# Shaping a minibinder for carbon monoxide dehydrogenase subunit G

A phenylalanine stands out on a helical stretch of carbon monoxide dehydrogenase subunit G from Micrococcaceae, amid a hydrophobic patch bordered by arginines. This site is the target of a 67-residue minibinder with three helices. All structures here are modelled, so every effect on binding is a prediction and not a measurement.

Target sequence: MPVVEESVVIPRPPQEVFDLLSNFDNVAVYDSSVTSSEQVGEGPTKVGTRGRGTSKVMGRHFDWTVEVTEFDPPRRMVSRSVEGKLDFTLTFTLEPADGGTRVTQRIDAASGLGGIFGKLADPLVERAQGRTVRANLETLAEWMAEHPQP

Starting binder: PNIYDMSVEEFIDYLRRAGYDEDESFDRALAYALAALERRGKDVDDEDVRDAAYILAYLIMDDVQND

This is the structural model for those sequences.
């Protein structure tokens, strides 16, 4: 099973970073593949809250839905895929760091994109996802540096 | 050597050294991906299998370009 994990340090308090990351409306701020994202329903994010959206990857569009399975602000949030071909788990972990917050994103993904590949593509998927996660975390850090508050 | 006998990692190294332009490299990566899936028993006339081959070719090219 492909597993990727990348980290960045953001010079902002954990509460501010967590608030941005835990709102499903904000995914496109840092994930360039996401063309739309939103929370399903209303109310504050909690265990059971769902987010949905559309991504464009390699010229192809696909829809996704995730559900929050762990929610421990400002430290940790875990979401898993529901309603789709892909099986993945996304984890954000936030720790205090020198002058800010260390944000770690982990993705656990099913091997072979629903089984078609078997293990054929696993190392390629891991490398591509790793590059993407790192780029997304760097984008998040840059965006927050440029937007100290609304 | 027959590129279809290469592992995916050997094929990536081959493309890095071969000097093809991007379009030609992609065409070769797609052909490689289809052959690799077919050798694993997948029906390449299946739309989902063809989509997977395209994705695999794209992943190969991403690796080639990020050496």
């Amino acid at each position: 099973m492909p597993v990727v994990e990348e980290s960045v340090v953001i010079p902002r308090p954990p509460q501010e970073v967590f608030d941005l990351l835990s709102n499903f409306d904000n995914v496109a701020v840092y994930d360039s593949s996401v063309t739309s994202s939103e929370q399903v329903g209303e109310g504050p994010t909690k265990v059971g809250t769902r987010g949905r959206g559309t991504s464009k990857v390699m010229g192809r569009h696909f829809d996704w839905t995730v559900e929050v399975t762990e929610f421990d602000p400002p430290r940790r949030m875990v979401s898993r895929s529901v309603e789709g071909k892909l099986d993945f788990t996304l984890t954000f972990t936030l720790e205090p760091a020198d002058g800010g917050t260390r944000v770690t994103q982990r993705i656990d993904a099913a091997s072979g994109l629903g089984g078609i590949f078997g293990k054929l593509a696993d190392p390629l998927v891991e490398r591509a996802q790793g590059r993407t996660v790192r780029a997304n975390l760097e984008t998040l850090a840059e965006w927050m540096a440029e937007h100290p508050q609304p | 050597p027959n590129i279809y006998d290469m592992s995916v990692e050997e094929f990536i190294d081959y493309l890095r050294r071969a000097g093809y332009d991007e379009d030609e490299s992609f065409d070769r990566a797609l052909a490689y991906a289809l052959a690799a899936l077919e050798r694993r028993g997948k029906d390449v006339d299946d739309e989902d299998v063809r989509d997977a081959a395209y994705i695999l070719a794209y992943l190969i090219m991403d690796d080639v370009q990020n050496d």

Each variant is built on the incumbent, the best design so far, and compared with it. Mutations are always in the binder, and the target's residues are marked as such.

## The hydrophobic patch and its rim

Q: Binder A36 in helix 2 grazes target L120, and A52 in helix 3 rests on target I116 and F117. What do A36->Y and A52->L do?

A: Computed binding goes down sharply, and the starting design stays. No reliable bound arrangement emerges, so crowding by the larger side chains is only a guess.

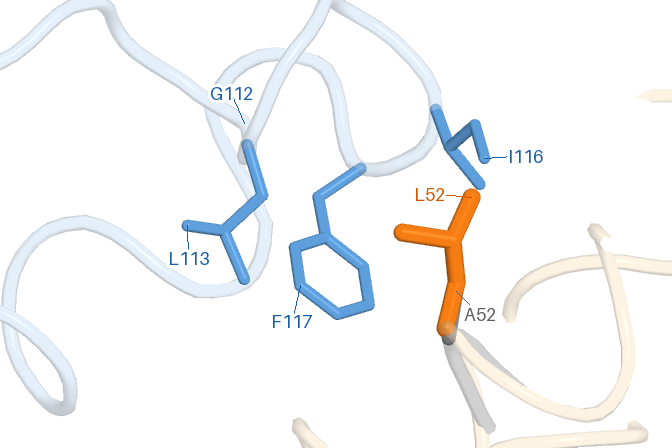
A52->L laid onto the incumbent's pose, with the old side chain gray, the new one orange, and target G112, L113, I116 and F117 blue. Each close-up shows one of several predicted models, with close polar atoms joined by dashes; the discussion ignores those that don't recur across predictions.

Q: E9 in helix 1 forms a salt bridge with target R127, while L59 in helix 3 touches target L124 and V125. How do E9->I and L59->M fare?

A: The variant scores below the incumbent. I9 lies against target P123 and R127, and M59 adds target M58 and L113. The extra packing may not repay the lost salt bridge, especially as binder R16 now sits near the like-charged target R127.

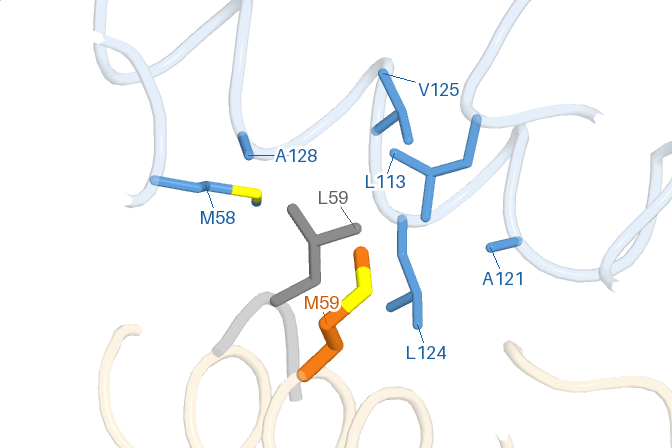
L59->M among target M58, L113, L124 and V125.

Q: Along helix 3, A52 meets target I116 and F117, Y58 meets target M58, and D63 pairs with target R127 and R131. What follows from A52->L, Y58->F and D63->E?

A: This is expected to be a weaker binder. E63 keeps both salt bridges, but L52 loses target I116 and F58 only brushes target M58. Binder V8 and I55 also lose contacts, suggesting a poorer overall seating.

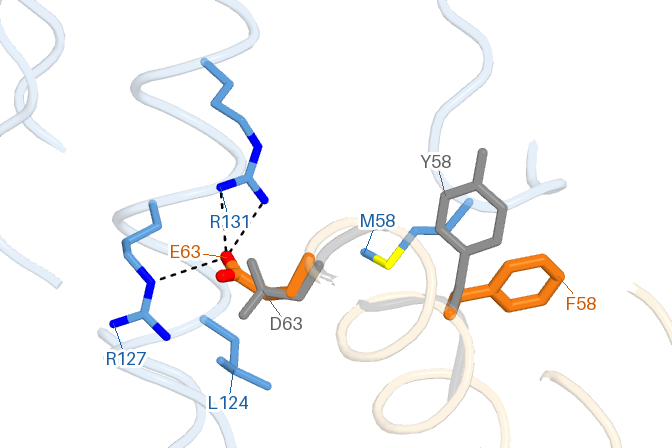
D63->E and Y58->F with target M58, L124, R127 and R131.

Q: E9 pairs with target R127, D63 with target R127 and R131, and A52 sits on target I116 and F117. What about E9->S, A52->V and D63->Q?

A: The variant scores far below the incumbent and cannot be placed with confidence. Removing two negative charges opposite arginines is a plausible cause, though the branched valine may contribute.

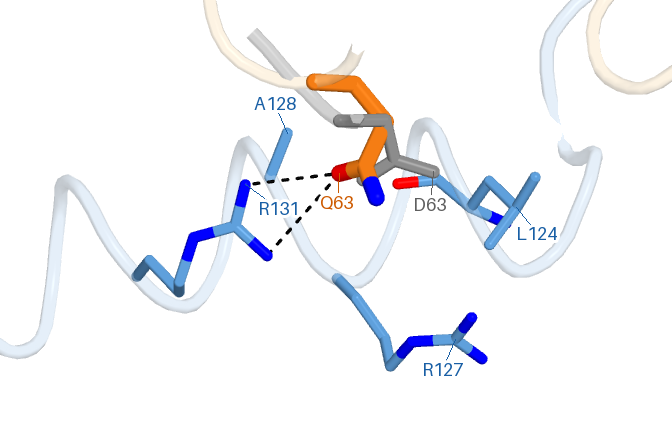
D63->Q beside target L124, R127, A128 and R131.

Q: Loop residue K42 touches target I116, while in helix 3 L56 touches target F117 and L120, and Y58 target M58. What happens with K42->R, L56->F and Y58->Q?

A: Computed binding goes up, and all three mutations carry forward. R42 stays on target I116, F56 extends its reach to target A121 and L124, and Q58 keeps target M58 while hydrogen bonding to target R60. Broader hydrophobic coverage and the new polar contact could both help, but their shares cannot be separated.

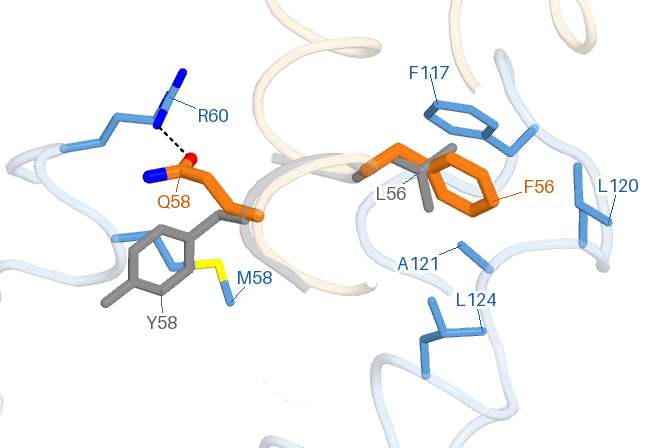
L56->F and Y58->Q with target M58, R60, F117, L120, A121 and L124.

## Helices 2 and 3 around target I116 and F117

Q: L37 in helix 2 contacts target I116 and F117, I55 in helix 3 contacts target R60 and L113, and D63 bridges target R127 and R131. Where do L37->W, I55->F and D63->A lead?

A: They give what is expected to be a much weaker binder. W37 keeps only target F117, F55 trades target L113 for M58, and A63 cannot form salt bridges. Binder R40 also leaves target F117, so bulk and lost charge may both be costly.

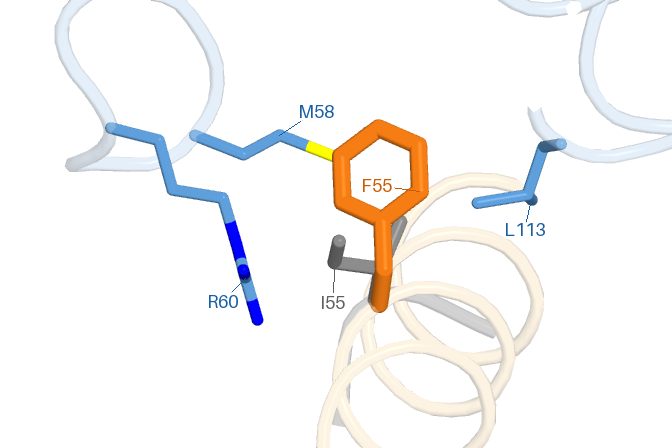
I55->F near target M58, R60 and L113.

Q: L37 leans on target I116 and F117, while helix 3 residues D48 and D51 just reach target I116 and R60, respectively. How do L37->A, D48->E and D51->E compare?

A: The variant scores above the incumbent and replaces it. A37 retains target F117, E48 settles on target I116, and E51 still only skims target R60. Binder A36 gains target F117, and R40 gains target I116 while losing its hydrogen bond to target F117. The smaller residue at 37 may let helix 2 nestle closer, though the longer acids could also matter.

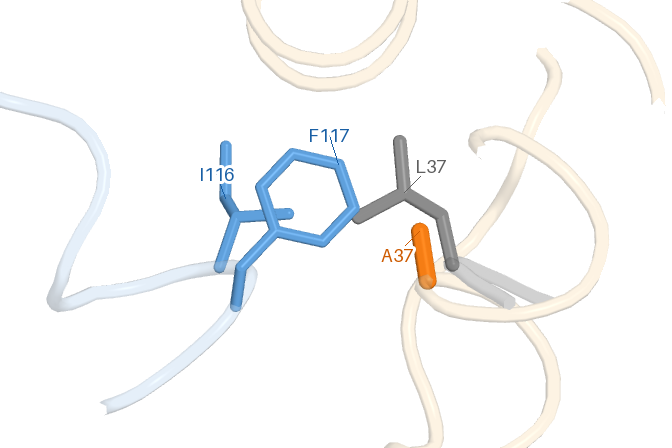
L37->A beside target I116 and F117.

Q: R40 in helix 2 hydrogen bonds to the backbone of target I116 and lies along target I116 and F117. V49 in helix 3 touches target I116, and L59 touches target M58, L124 and V125. What comes of R40->M, V49->M and L59->K?

A: Computed binding goes down steeply, with no trustworthy complex to inspect. Methionine cannot replace arginine's hydrogen bond, and lysine brings charge to a greasy surface, so either could be responsible.

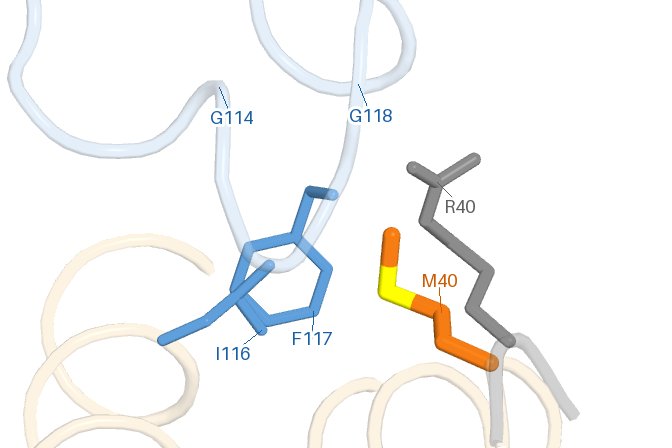
R40->M laid onto the incumbent's pose near target G114, I116, F117 and G118.

Q: S25 in helix 2 has no lasting target contact, and I55 rests on target R60 and L113. What do S25->A and I55->M bring?

A: The result is expected to be a stronger binder and becomes the incumbent. A25 remains off the interface and M55 has the same partners, so the contacts do not explain the gain. Alanine may steady the helix, or flexible methionine may fit more comfortably.

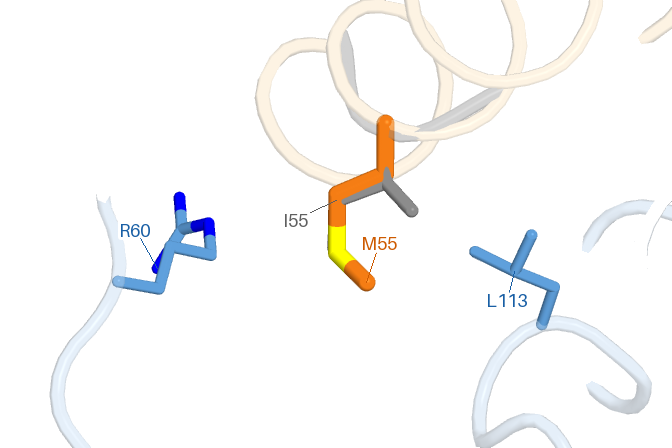
I55->M against target R60 and L113.

## Helix 3 and the target's arginines

Q: F56 covers target F117, L120, A121 and L124, D63 pairs with target R127 and R131, and Q65, late in helix 3, has no regular partner. What is the effect of F56->L, D63->S and Q65->L?

A: Computed binding is about unchanged, and the incumbent stays. L56 keeps target F117 and A121, and L65 has no stable contact. S63 hydrogen bonds to target R127, as does the backbone of binder N66 to target R131, perhaps offsetting the lost packing and salt bridges.

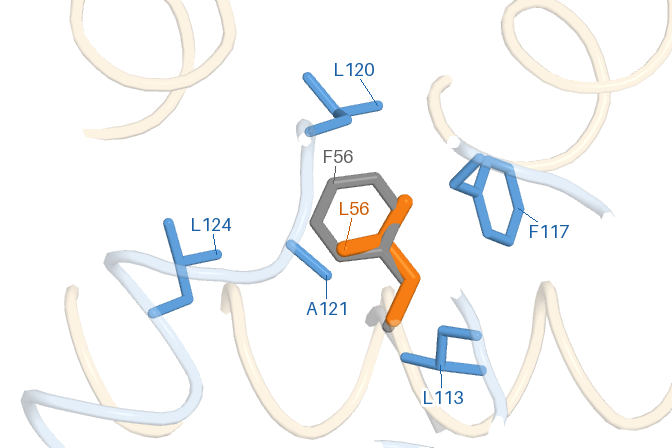
F56->L among target L113, F117, L120, A121 and L124.

Q: L59 meets target M58, L124 and V125, and its neighbour I60 meets target L124. How does the binder respond to L59->F and I60->E?

A: It scores far below the incumbent, and its placement is uncertain. The ring may be too large for the space, and glutamate is probably a poor partner for leucine.

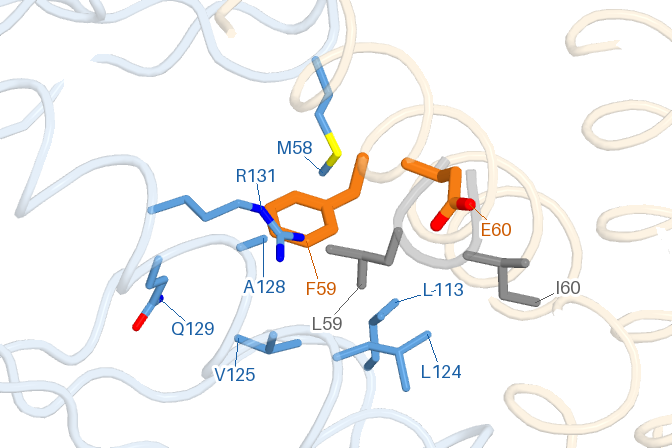
L59->F and I60->E laid onto the incumbent's pose near target M58, L113, L124 and V125.

Q: I12 in helix 1 touches target L124, Q58 touches target M58 and bonds to its backbone, and D63 bridges target R127 and R131. What about I12->F, Q58->E and D63->P?

A: A much weaker binder is expected. E58 gains a salt bridge to target R60, but F12 and P63 hold no consistent contact. Proline removes a charge and may also distort the end of helix 3.

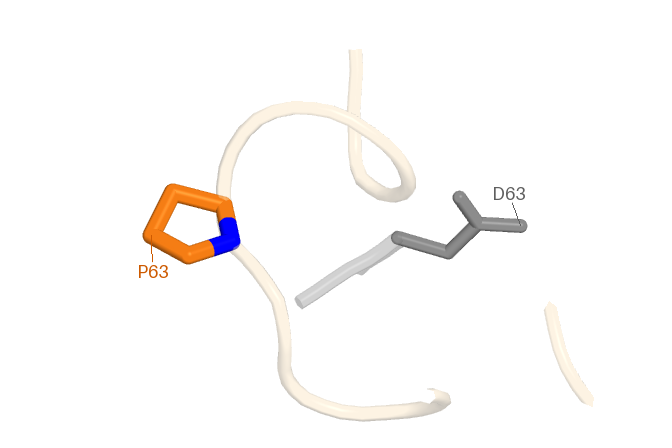
D63->P, with the old binder laid onto the new pose and no target residues drawn.

Q: E9, E51 and helix 3 residue D62 form salt bridges with target R127, R60 and R131, respectively. What follows E9->V, E51->D and D62->I?

A: Computed binding goes down a long way. V9 and D51 lose steady touch with the target, and I62 contacts target M58. The combined loss of salt bridges is the likely cause, with aspartate apparently too short at 51 in this arrangement.

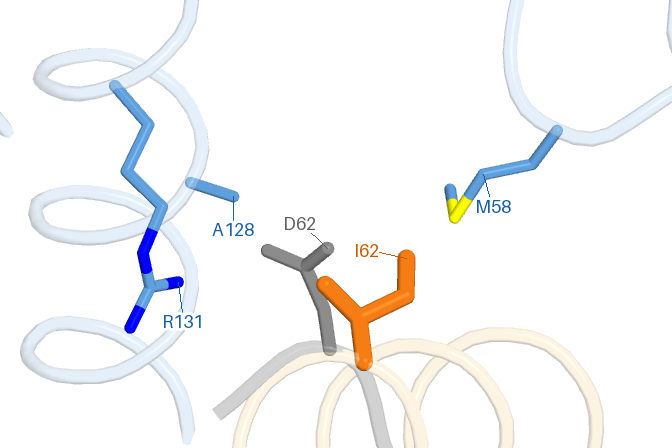
D62->I near target M58, A128 and R131.

Q: A37 touches target F117, E51 pairs with target R60, and L59 sits against target M58, L124 and V125. How do A37->M, E51->Q and L59->D turn out?

A: The variant scores far below the incumbent, without a dependable bound model. Burying aspartate among hydrophobic residues is a likely penalty, although the other mutations may add to it.

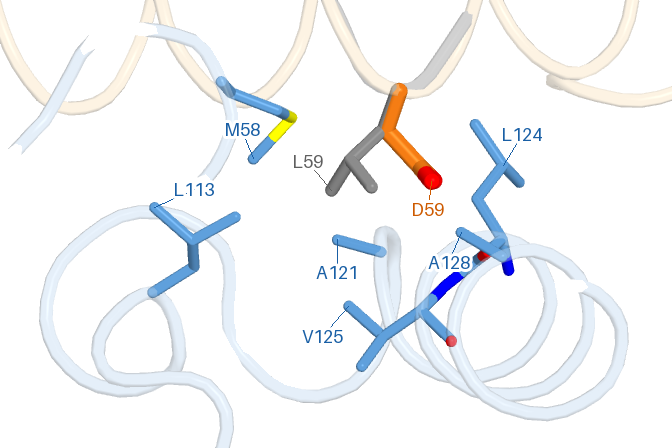
L59->D laid onto the incumbent's pose among target M58, L113, L124 and V125.

## The binder's loops and neighbouring helices

Q: In helix 3, E48 grazes target I116, A53 grazes target F117, and F56 spans target F117, L120, A121 and L124. What do E48->D, A53->L and F56->L change?

A: Computed binding goes down. D48 remains marginal, L53 presses on target F117, and L56 touches target L113, F117 and L120. Binder A37 loses target F117, and R40 moves its hydrogen bond from target I116 to F117. Since leucine at 56 is tolerated in an earlier combination, L53 may be disturbing the fit.

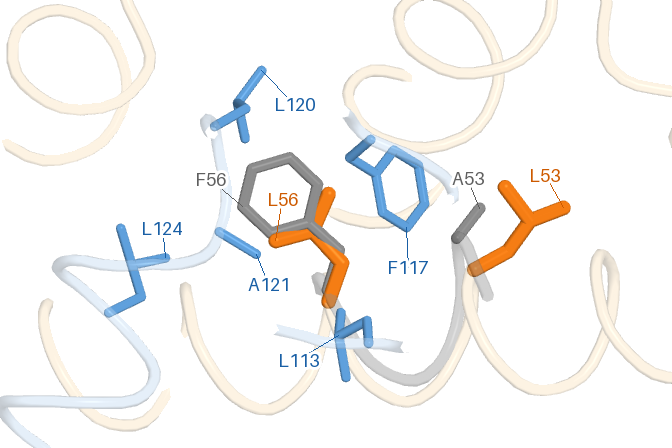
F56->L and A53->L with target L113, F117, L120, A121 and L124.

Q: R42 bonds to the backbone of target G115 and touches target I116, D63 pairs with target R127 and R131, and loop residue N66 touches target R131. What results from R42->K, D63->E and N66->H?

A: This variant scores below the incumbent. The new residues keep those contacts, and E63 adds target L124. However, binder D62 loses its salt bridge, Q58 its hydrogen bond, and M55 its contact with target R60. The longer acid may nudge helix 3 out of place.

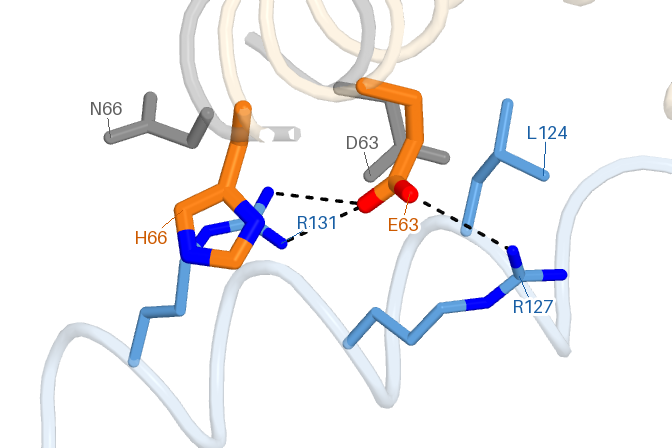
D63->E and N66->H beside target L124, R127 and R131.

Q: R40 holds the backbone of target I116 and lies along target I116 and F117, V49 skims target I116, and M55 meets target R60 and L113. What happens with R40->A, V49->I and M55->S?

A: The variant is expected to be a far weaker binder. I49 contacts target I116, but A40 has no lasting partner and S55 merely brushes target M58. Binder R42 and Q58 lose their hydrogen bonds too, suggesting that the long side chains help position their neighbours.

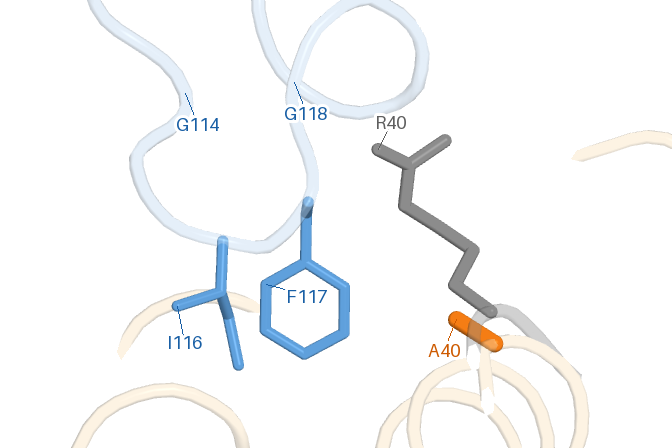
R40->A near target G114, I116, F117 and G118.

Q: A36 rests on target F117, Q58 hydrogen bonds to target M58, and D63 bridges target R127 and R131. Where do A36->E, Q58->I and D63->W take the design?

A: Computed binding goes down heavily. E36 touches target F117 and L120, I58 touches target M58 and F62, and W63 covers target P123, L124 and R127. The salt bridges from binder positions 9 and 63 vanish, and the added packing probably cannot repay that loss or the charge placed beside the hydrophobic patch.

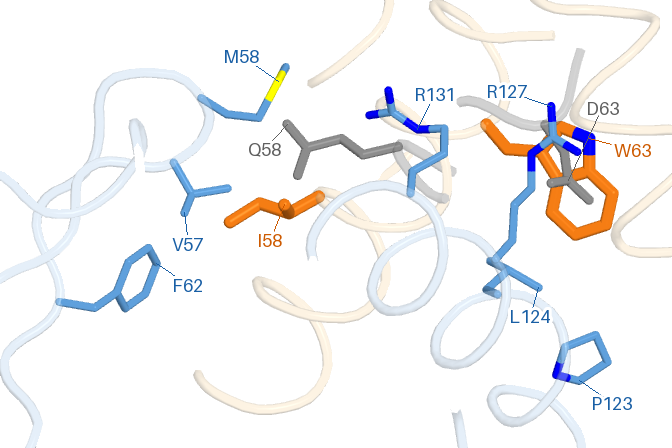
D63->W and Q58->I with target M58, F62, P123, L124, R127 and R131.

## The whole interface

The best design overall carries S25->A, L37->A, K42->R, D48->E, D51->E, I55->M, L56->F and Y58->Q. It is expected to be a much stronger binder than the starting design, and its interface is modelled with confidence.

Final binder: PNIYDMSVEEFIDYLRRAGYDEDEAFDRALAYALAAAERRGRDVDDEEVREAAYMFAQLIMDDVQND

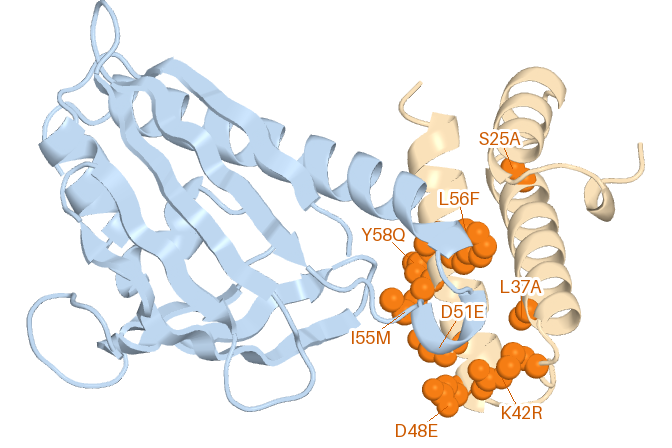
The final complex, with the target pale blue, the binder pale orange, and side chains that differ from the start as orange spheres.

Because the mutations come in groups, the preferences of single positions are inferences. The predictions favor a hydrophobic centre, with binder V8, I12, F56, L59 and I60 gathered around target L124, and M55 on target L113. Phenylalanine gives broad coverage at 56, although leucine can serve in one combination. Near target I116 and F117, they favor small alanines at binder positions 36, 37, 52 and 53, with R40 and R42 reaching out to hydrogen bond to the target backbone.

Around the rim, the predictions favor acids facing arginines: binder E9 and D63 at target R127, D62 and D63 at target R131, and E51 at target R60. Binder Q58 adds a hydrogen bond to the backbone of target M58. Serine at 63 is tolerated in one combination, whereas both variants with glutamate there score lower.

They argue against putting charge at binder 59 or 60, enlarging the alanines around target F117, removing R40, or giving up several rim salt bridges for extra hydrophobic contact.